# Fitting a nanobody to a TipAS domain

A glutamate juts from a helix of the TipAS antibiotic-recognition domain-containing protein, placing a negative charge right beside a patch of nonpolar side chains. This protein is our target, and the binder is a 113-residue nanobody. All structures and outcomes here are computed, and none has been confirmed by experiment.

Target sequence: MKDSEVFEGADDVQQEKWERDLIEKYPESASHVAESKQRMSGWSKEDVVLIQKELAEIDARLVELIDAGVEPEDSRTQDVIADHFRWVSQFWSPNAEAYVALGDMYNESPDFLERFNGIHPKLAPFQRDAMAHYALNALINE

Starting nanobody: QVQLQESGGGLVQPGGSLRLSCAASGTTLDIRIMGWYRQAPGKERELVASIVGDRAIKYAESVEGRFTISRDNVKNTLYLQMNSLKPEDTAMYYCRDNNGRSWGQGTQVTVSS

Numbering runs sequentially along each chain and follows no antibody scheme. That glutamate is target Glu97, which starts out hydrogen-bonded to Asn99 in the nanobody's third binding loop, CDR3. Ile33 in CDR1 and Val52 in CDR2 cover the nonpolar patch, while Arg55 in CDR2 forms a salt bridge with target Asp104. Each candidate makes substitutions in the incumbent, the best nanobody so far, and is compared with it.

1. Is Ile57→Thr in CDR2 predicted to improve on the starting design? Yes, and it becomes the incumbent. Both side chains only graze target Leu136, so the local contact does not explain the gain. Elsewhere, binder Arg32 picks up a salt bridge to target Glu28, a backbone hydrogen bond to Glu97 and contact with Val100, while binder Ile33 and Arg55 lose some packing. The smaller residue may let the loops settle differently.

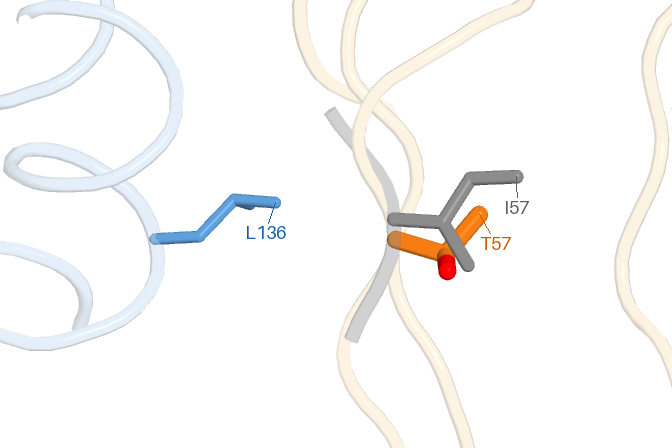
Ile57→Thr beside target Leu136, with the old side chain in gray, the new one in orange and the target in blue. The close-ups each come from a single predicted structure, whose polar contacts are dashed; the discussion ignores those that don't recur across predictions.

2. Do the predictions make Asp30→Tyr in CDR1 with Arg55→Gln in CDR2 a priority? No, expected binding falls, and the incumbent stays. Asp30 sits near a like charge, target Glu28, while Arg55 bridges to target Asp104 and Asp129. The candidate has no reliable pose, but losing those salt bridges plausibly costs more than easing the repulsion saves.

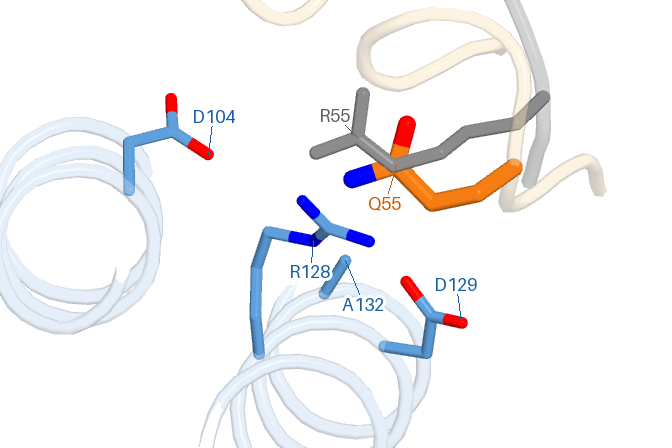
Arg55→Gln with target Asp104, Arg128, Asp129 and Ala132.

3. Would Asn98→Trp and Asn99→Tyr, both in CDR3, tighten or loosen the modelled grip? Loosen it greatly, so neither is kept. In the incumbent, Asn98 brushes target Ala96, Glu97 and Ile140, and Asn99 rests on Glu97. Two large rings may crowd this corner, although the candidate's placement is too uncertain to show it.

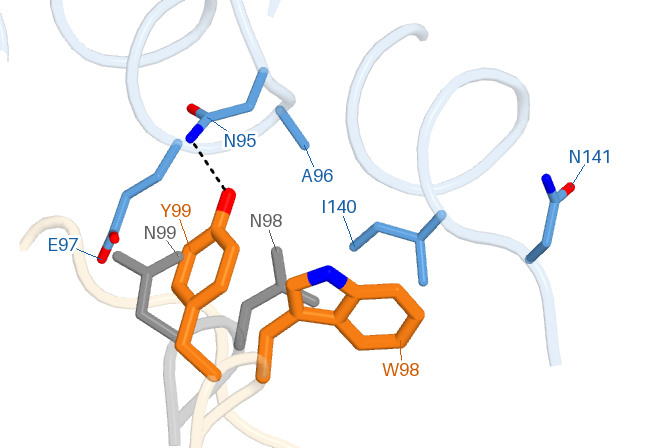
Asn98→Trp and Asn99→Tyr near target Ala96, Glu97 and Ile140.

4. With Arg55→Asp and Asn98→Leu, would the predicted complex be more or less stable? Much less stable, and the pair is dropped. No dependable pose emerges. Aspartate puts a negative charge where arginine pairs with target Asp104 and Asp129, so repulsion is a likely cause, though the leucine in CDR3 may contribute.

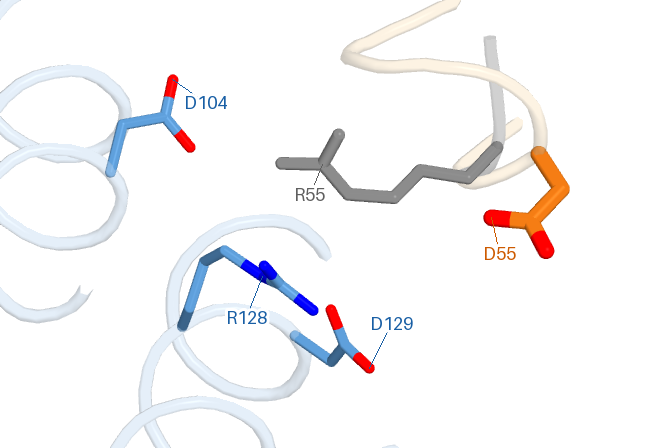
Arg55→Asp, overlaid on the earlier pose, with target Asp104, Arg128 and Asp129.

5. Suppose CDR2 takes Arg55→Glu and Lys58→Gln: is binding predicted to drop? Yes, steeply, and the incumbent stands. Again an acid replaces the arginine facing the target's aspartates. Also gone is Lys58, which lies against target Leu136 and hydrogen-bonds to its backbone. The candidate cannot be placed reliably, and either substitution could be responsible.

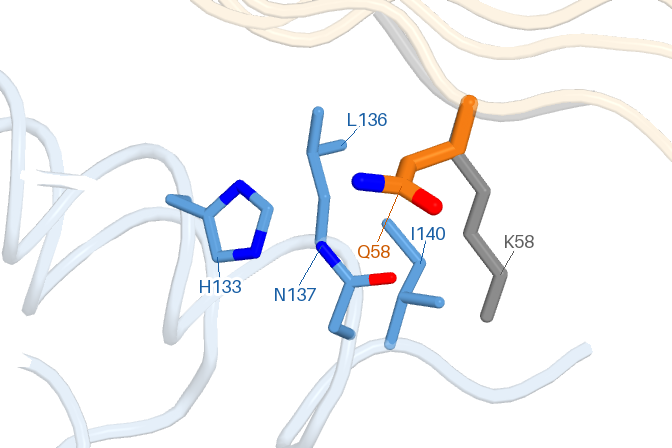
Lys58→Gln, overlaid on the earlier pose, with target His133, Leu136, Asn137 and Ile140.

6. Does Thr57→Phe improve computed binding? No, it makes it far worse, so threonine stays. Thr57 makes only glancing contact with target Leu136, yet phenylalanine leaves the nanobody without a convincing pose. With threonine ahead of isoleucine and phenylalanine far behind, this position seems to prefer something small or polar.

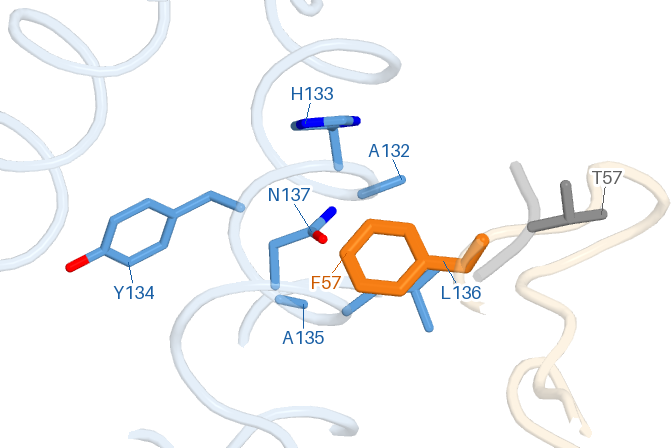
Thr57→Phe, overlaid on the earlier pose, beside the target stretch from Ala132 to Asn137.

7. Is Ala56→Val in CDR2 predicted to beat the incumbent? Yes, and it is carried forward. Alanine only just reaches target Ala132 and Leu136, whereas valine sits against Ala132 and His133. Its extra methyl groups probably fill a gap along the helix. Binder Ser50, Arg55 and Lys58 also gain packing, against target Leu136, Arg128 and Asn137 respectively.

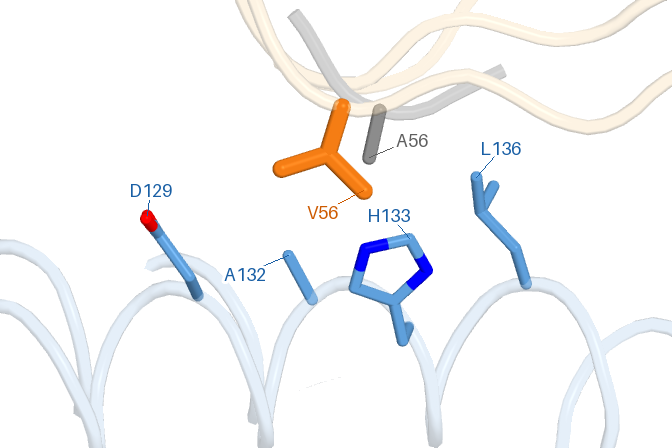
Ala56→Val with target Asp129, Ala132, His133 and Leu136.

8. Should Asn99→Lys move up the list of binders to make? Not particularly: predicted binding is about the same, and the incumbent remains. Lysine lies against target Glu97, which asparagine now only skims. The opposite charges look well matched, but no salt bridge appears, and the closer contact brings no clear benefit.

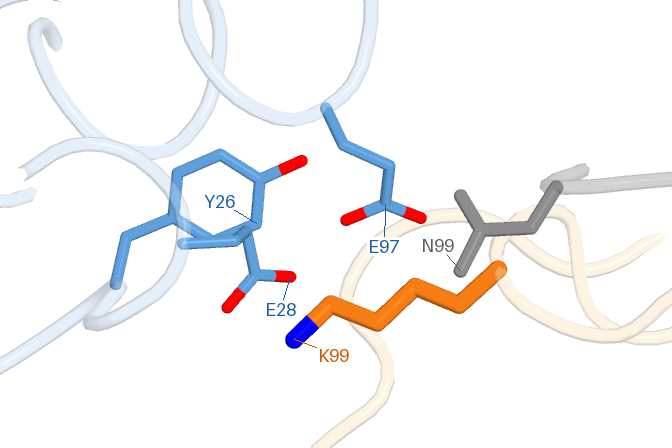
Asn99→Lys with target Tyr26, Glu28 and Glu97.

9. Would Ile31→His in CDR1 with Val56→Asn strengthen or weaken the predicted hold? Weaken it sharply, and both are discarded. Ile31 lightly touches target Glu97, whereas histidine hydrogen-bonds to target Asp104. Asn56 keeps target Ala132 but loses His133. The pose shifts, bringing framework Leu47 onto target Glu142 and costing binder Arg32 its contacts with target Glu97, Val100 and Ala101. The new contacts apparently cannot repay those losses.

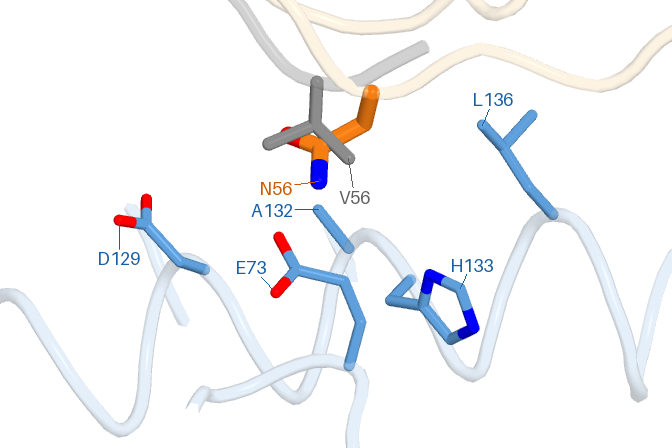
Val56→Asn with target Asp129, Ala132, His133 and Leu136.

10. If Ile33→Val goes into CDR1, is the modelled complex more or less stable? Far less stable, so isoleucine stays. Ile33 nestles among target Ala96, Glu97, Val100 and Ile140, with a backbone hydrogen bond to Glu97. Valine is just one carbon smaller, yet yields no trustworthy pose. This patch probably needs isoleucine's full reach.

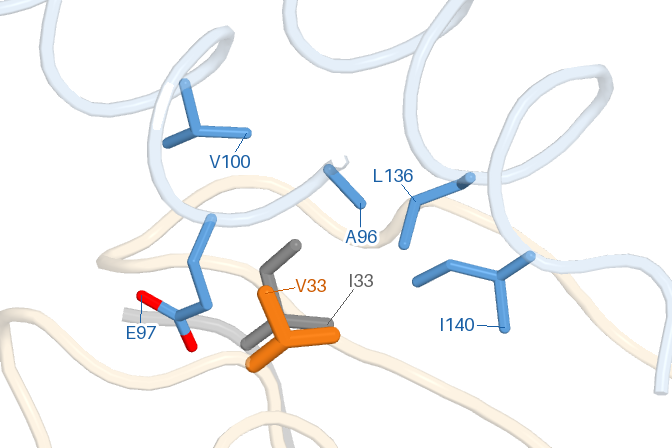
Ile33→Val, overlaid on the earlier pose, with target Ala96, Glu97, Val100, Leu136 and Ile140.

11. Assume Asn98→Tyr and Asn99→Lys arrive together: is binding expected to fall? No, it is predicted to rise, and both join the incumbent. Tyrosine keeps asparagine's contact with target Ile140, and lysine settles against target Glu97. The gain comes even though binder Ser50 leaves target Leu136 and binder Asp30 nears target Glu28. Lysine alone is neutral, so tyrosine seems to make the difference, at least in its company, perhaps by offering Ile140 a broader surface.

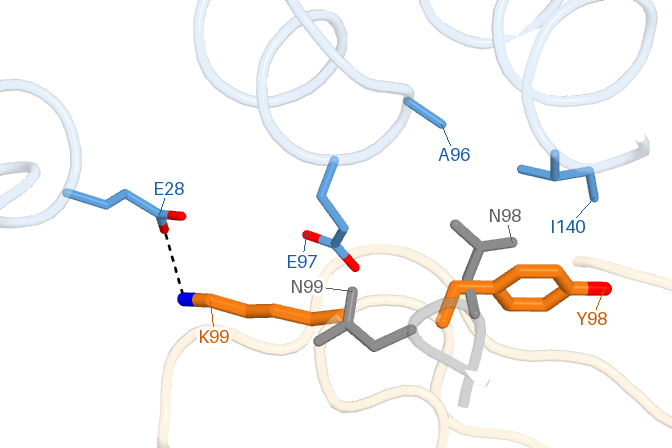
Asn98→Tyr and Asn99→Lys with target Glu28, Ala96, Glu97 and Ile140.

12. Does Val56→Leu improve predicted binding? No, it is much worse, and valine is retained. Valine touches target Asp129, Ala132 and His133, while leucine trades Asp129 for Leu136. That exchange hardly explains so large a fall. The longer, differently branched side chain may fit poorly against the helix.

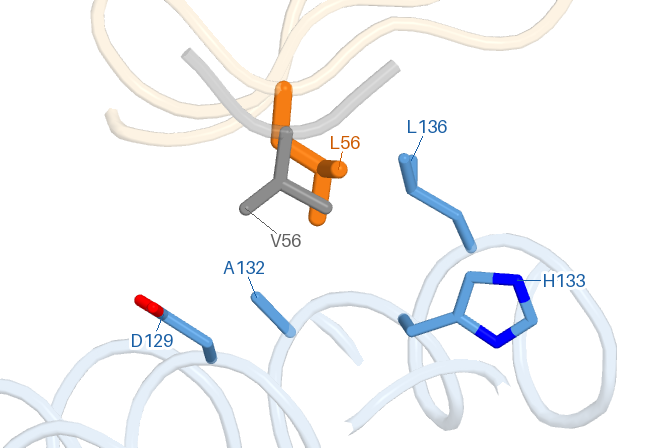
Val56→Leu with target Asp129, Ala132, His133 and Leu136.

13. Is Leu29→Gly in CDR1 with Gly53→Asn in CDR2 a predicted improvement? Yes, and this candidate takes over. Position 29 has no consistent target contact before or after. Gly53 has none either, but asparagine hydrogen-bonds to target Asp104. Binder Arg32 also gains packing against Asp104, and framework Tyr37 meets target Glu142. The new hydrogen bond is an appealing explanation, but glycine could also help by relaxing CDR1.

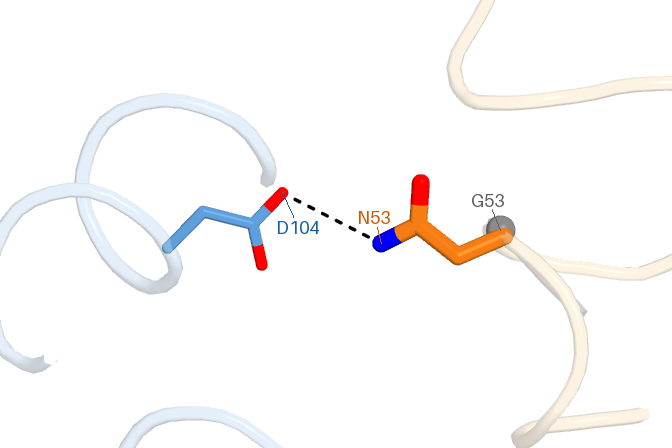
Gly53→Asn with target Asp104.

14. Does Val56→Ala deserve priority? No, computed binding falls, so valine stays. Alanine holds on to target Ala132 but gives up Asp129 and His133. Valine's advantage thus survives the intervening substitutions, supporting the idea that alanine underfills this space.

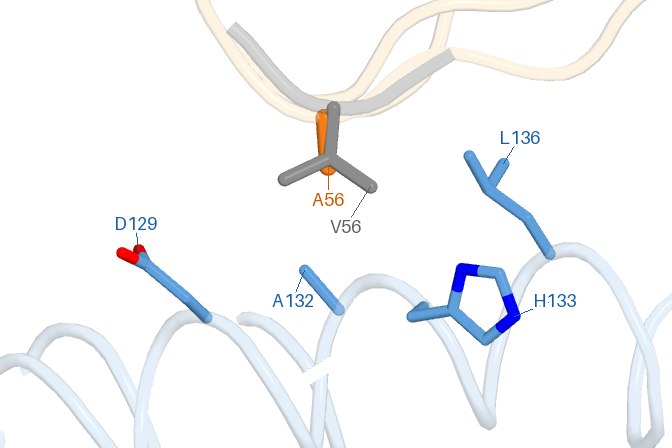
Val56→Ala with target Asp129, Ala132, His133 and Leu136.

15. Would Arg32→Tyr in CDR1 with Lys99→Gly tighten or loosen the modelled grip? Loosen it, and neither is adopted. Tyrosine keeps target Val100 and Ala101 and adds Glu97, but forfeits arginine's salt bridge to Asp104. Glycine swaps lysine's packing against Glu97 for a backbone hydrogen bond, and binder Tyr37 loses target Glu142. The missing salt bridge is a plausible cause, though neither substitution is tested alone.

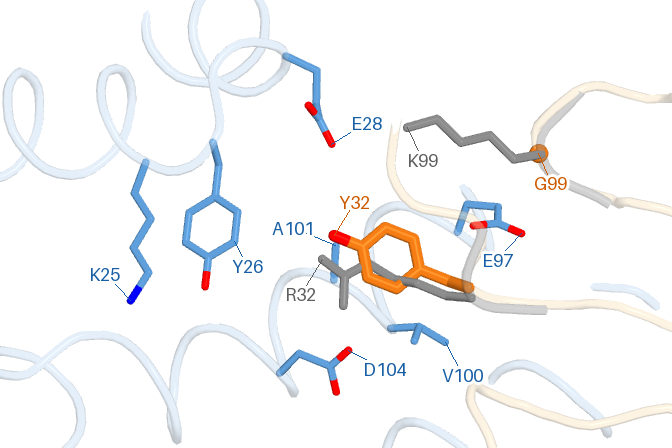
Arg32→Tyr and Lys99→Gly with target Glu97, Val100, Ala101 and Asp104.

The best design overall is candidate 13, carrying Leu29→Gly, Gly53→Asn, Ala56→Val, Ile57→Thr, Asn98→Tyr and Asn99→Lys. It is predicted to bind far better than the starting nanobody, and its interface is modelled with confidence.

Final nanobody: QVQLQESGGGLVQPGGSLRLSCAASGTTGDIRIMGWYRQAPGKERELVASIVNDRVTKYAESVEGRFTISRDNVKNTLYLQMNSLKPEDTAMYYCRDYKGRSWGQGTQVTVSS

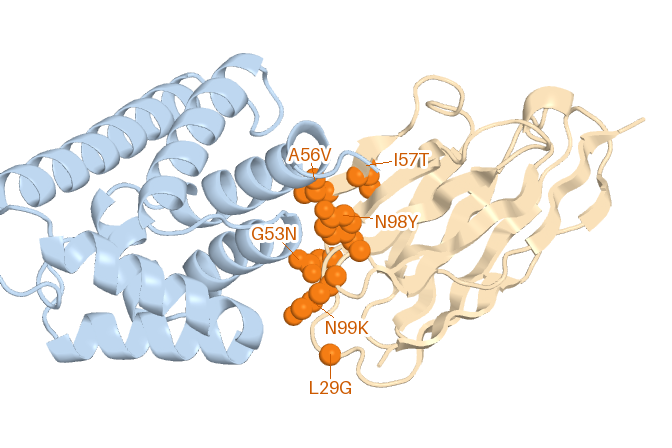
The whole final complex, with the target in pale blue, the binder in pale orange and side chains that differ from the start as orange spheres.

What does this target want from a binder? The predictions favor closely fitted nonpolar side chains at the center: Ile33 against target Ala96, Val100 and Ile140, Val52 against target Val100, Ala132 and Leu136, and Val56 against target Ala132 and His133. Size appears to matter, since valine does poorly at 33 but beats both alanine and leucine at 56.

Around that center, they favor positive charges and hydrogen-bond donors. Binder Arg32 and Asn53 engage target Asp104, Arg55 pairs with target Asp129, and Lys58 reaches the backbone of target Leu136. In CDR3, the preferred combination is Tyr98 over target Ile140 with Lys99 alongside target Glu97.

The predictions argue against a bulky ring at 57, where threonine does best of the residues tried. More tentatively, because these substitutions come only in pairs, they also discourage removing either interface arginine, placing an acid at 55, or combining tryptophan at 98 with tyrosine at 99.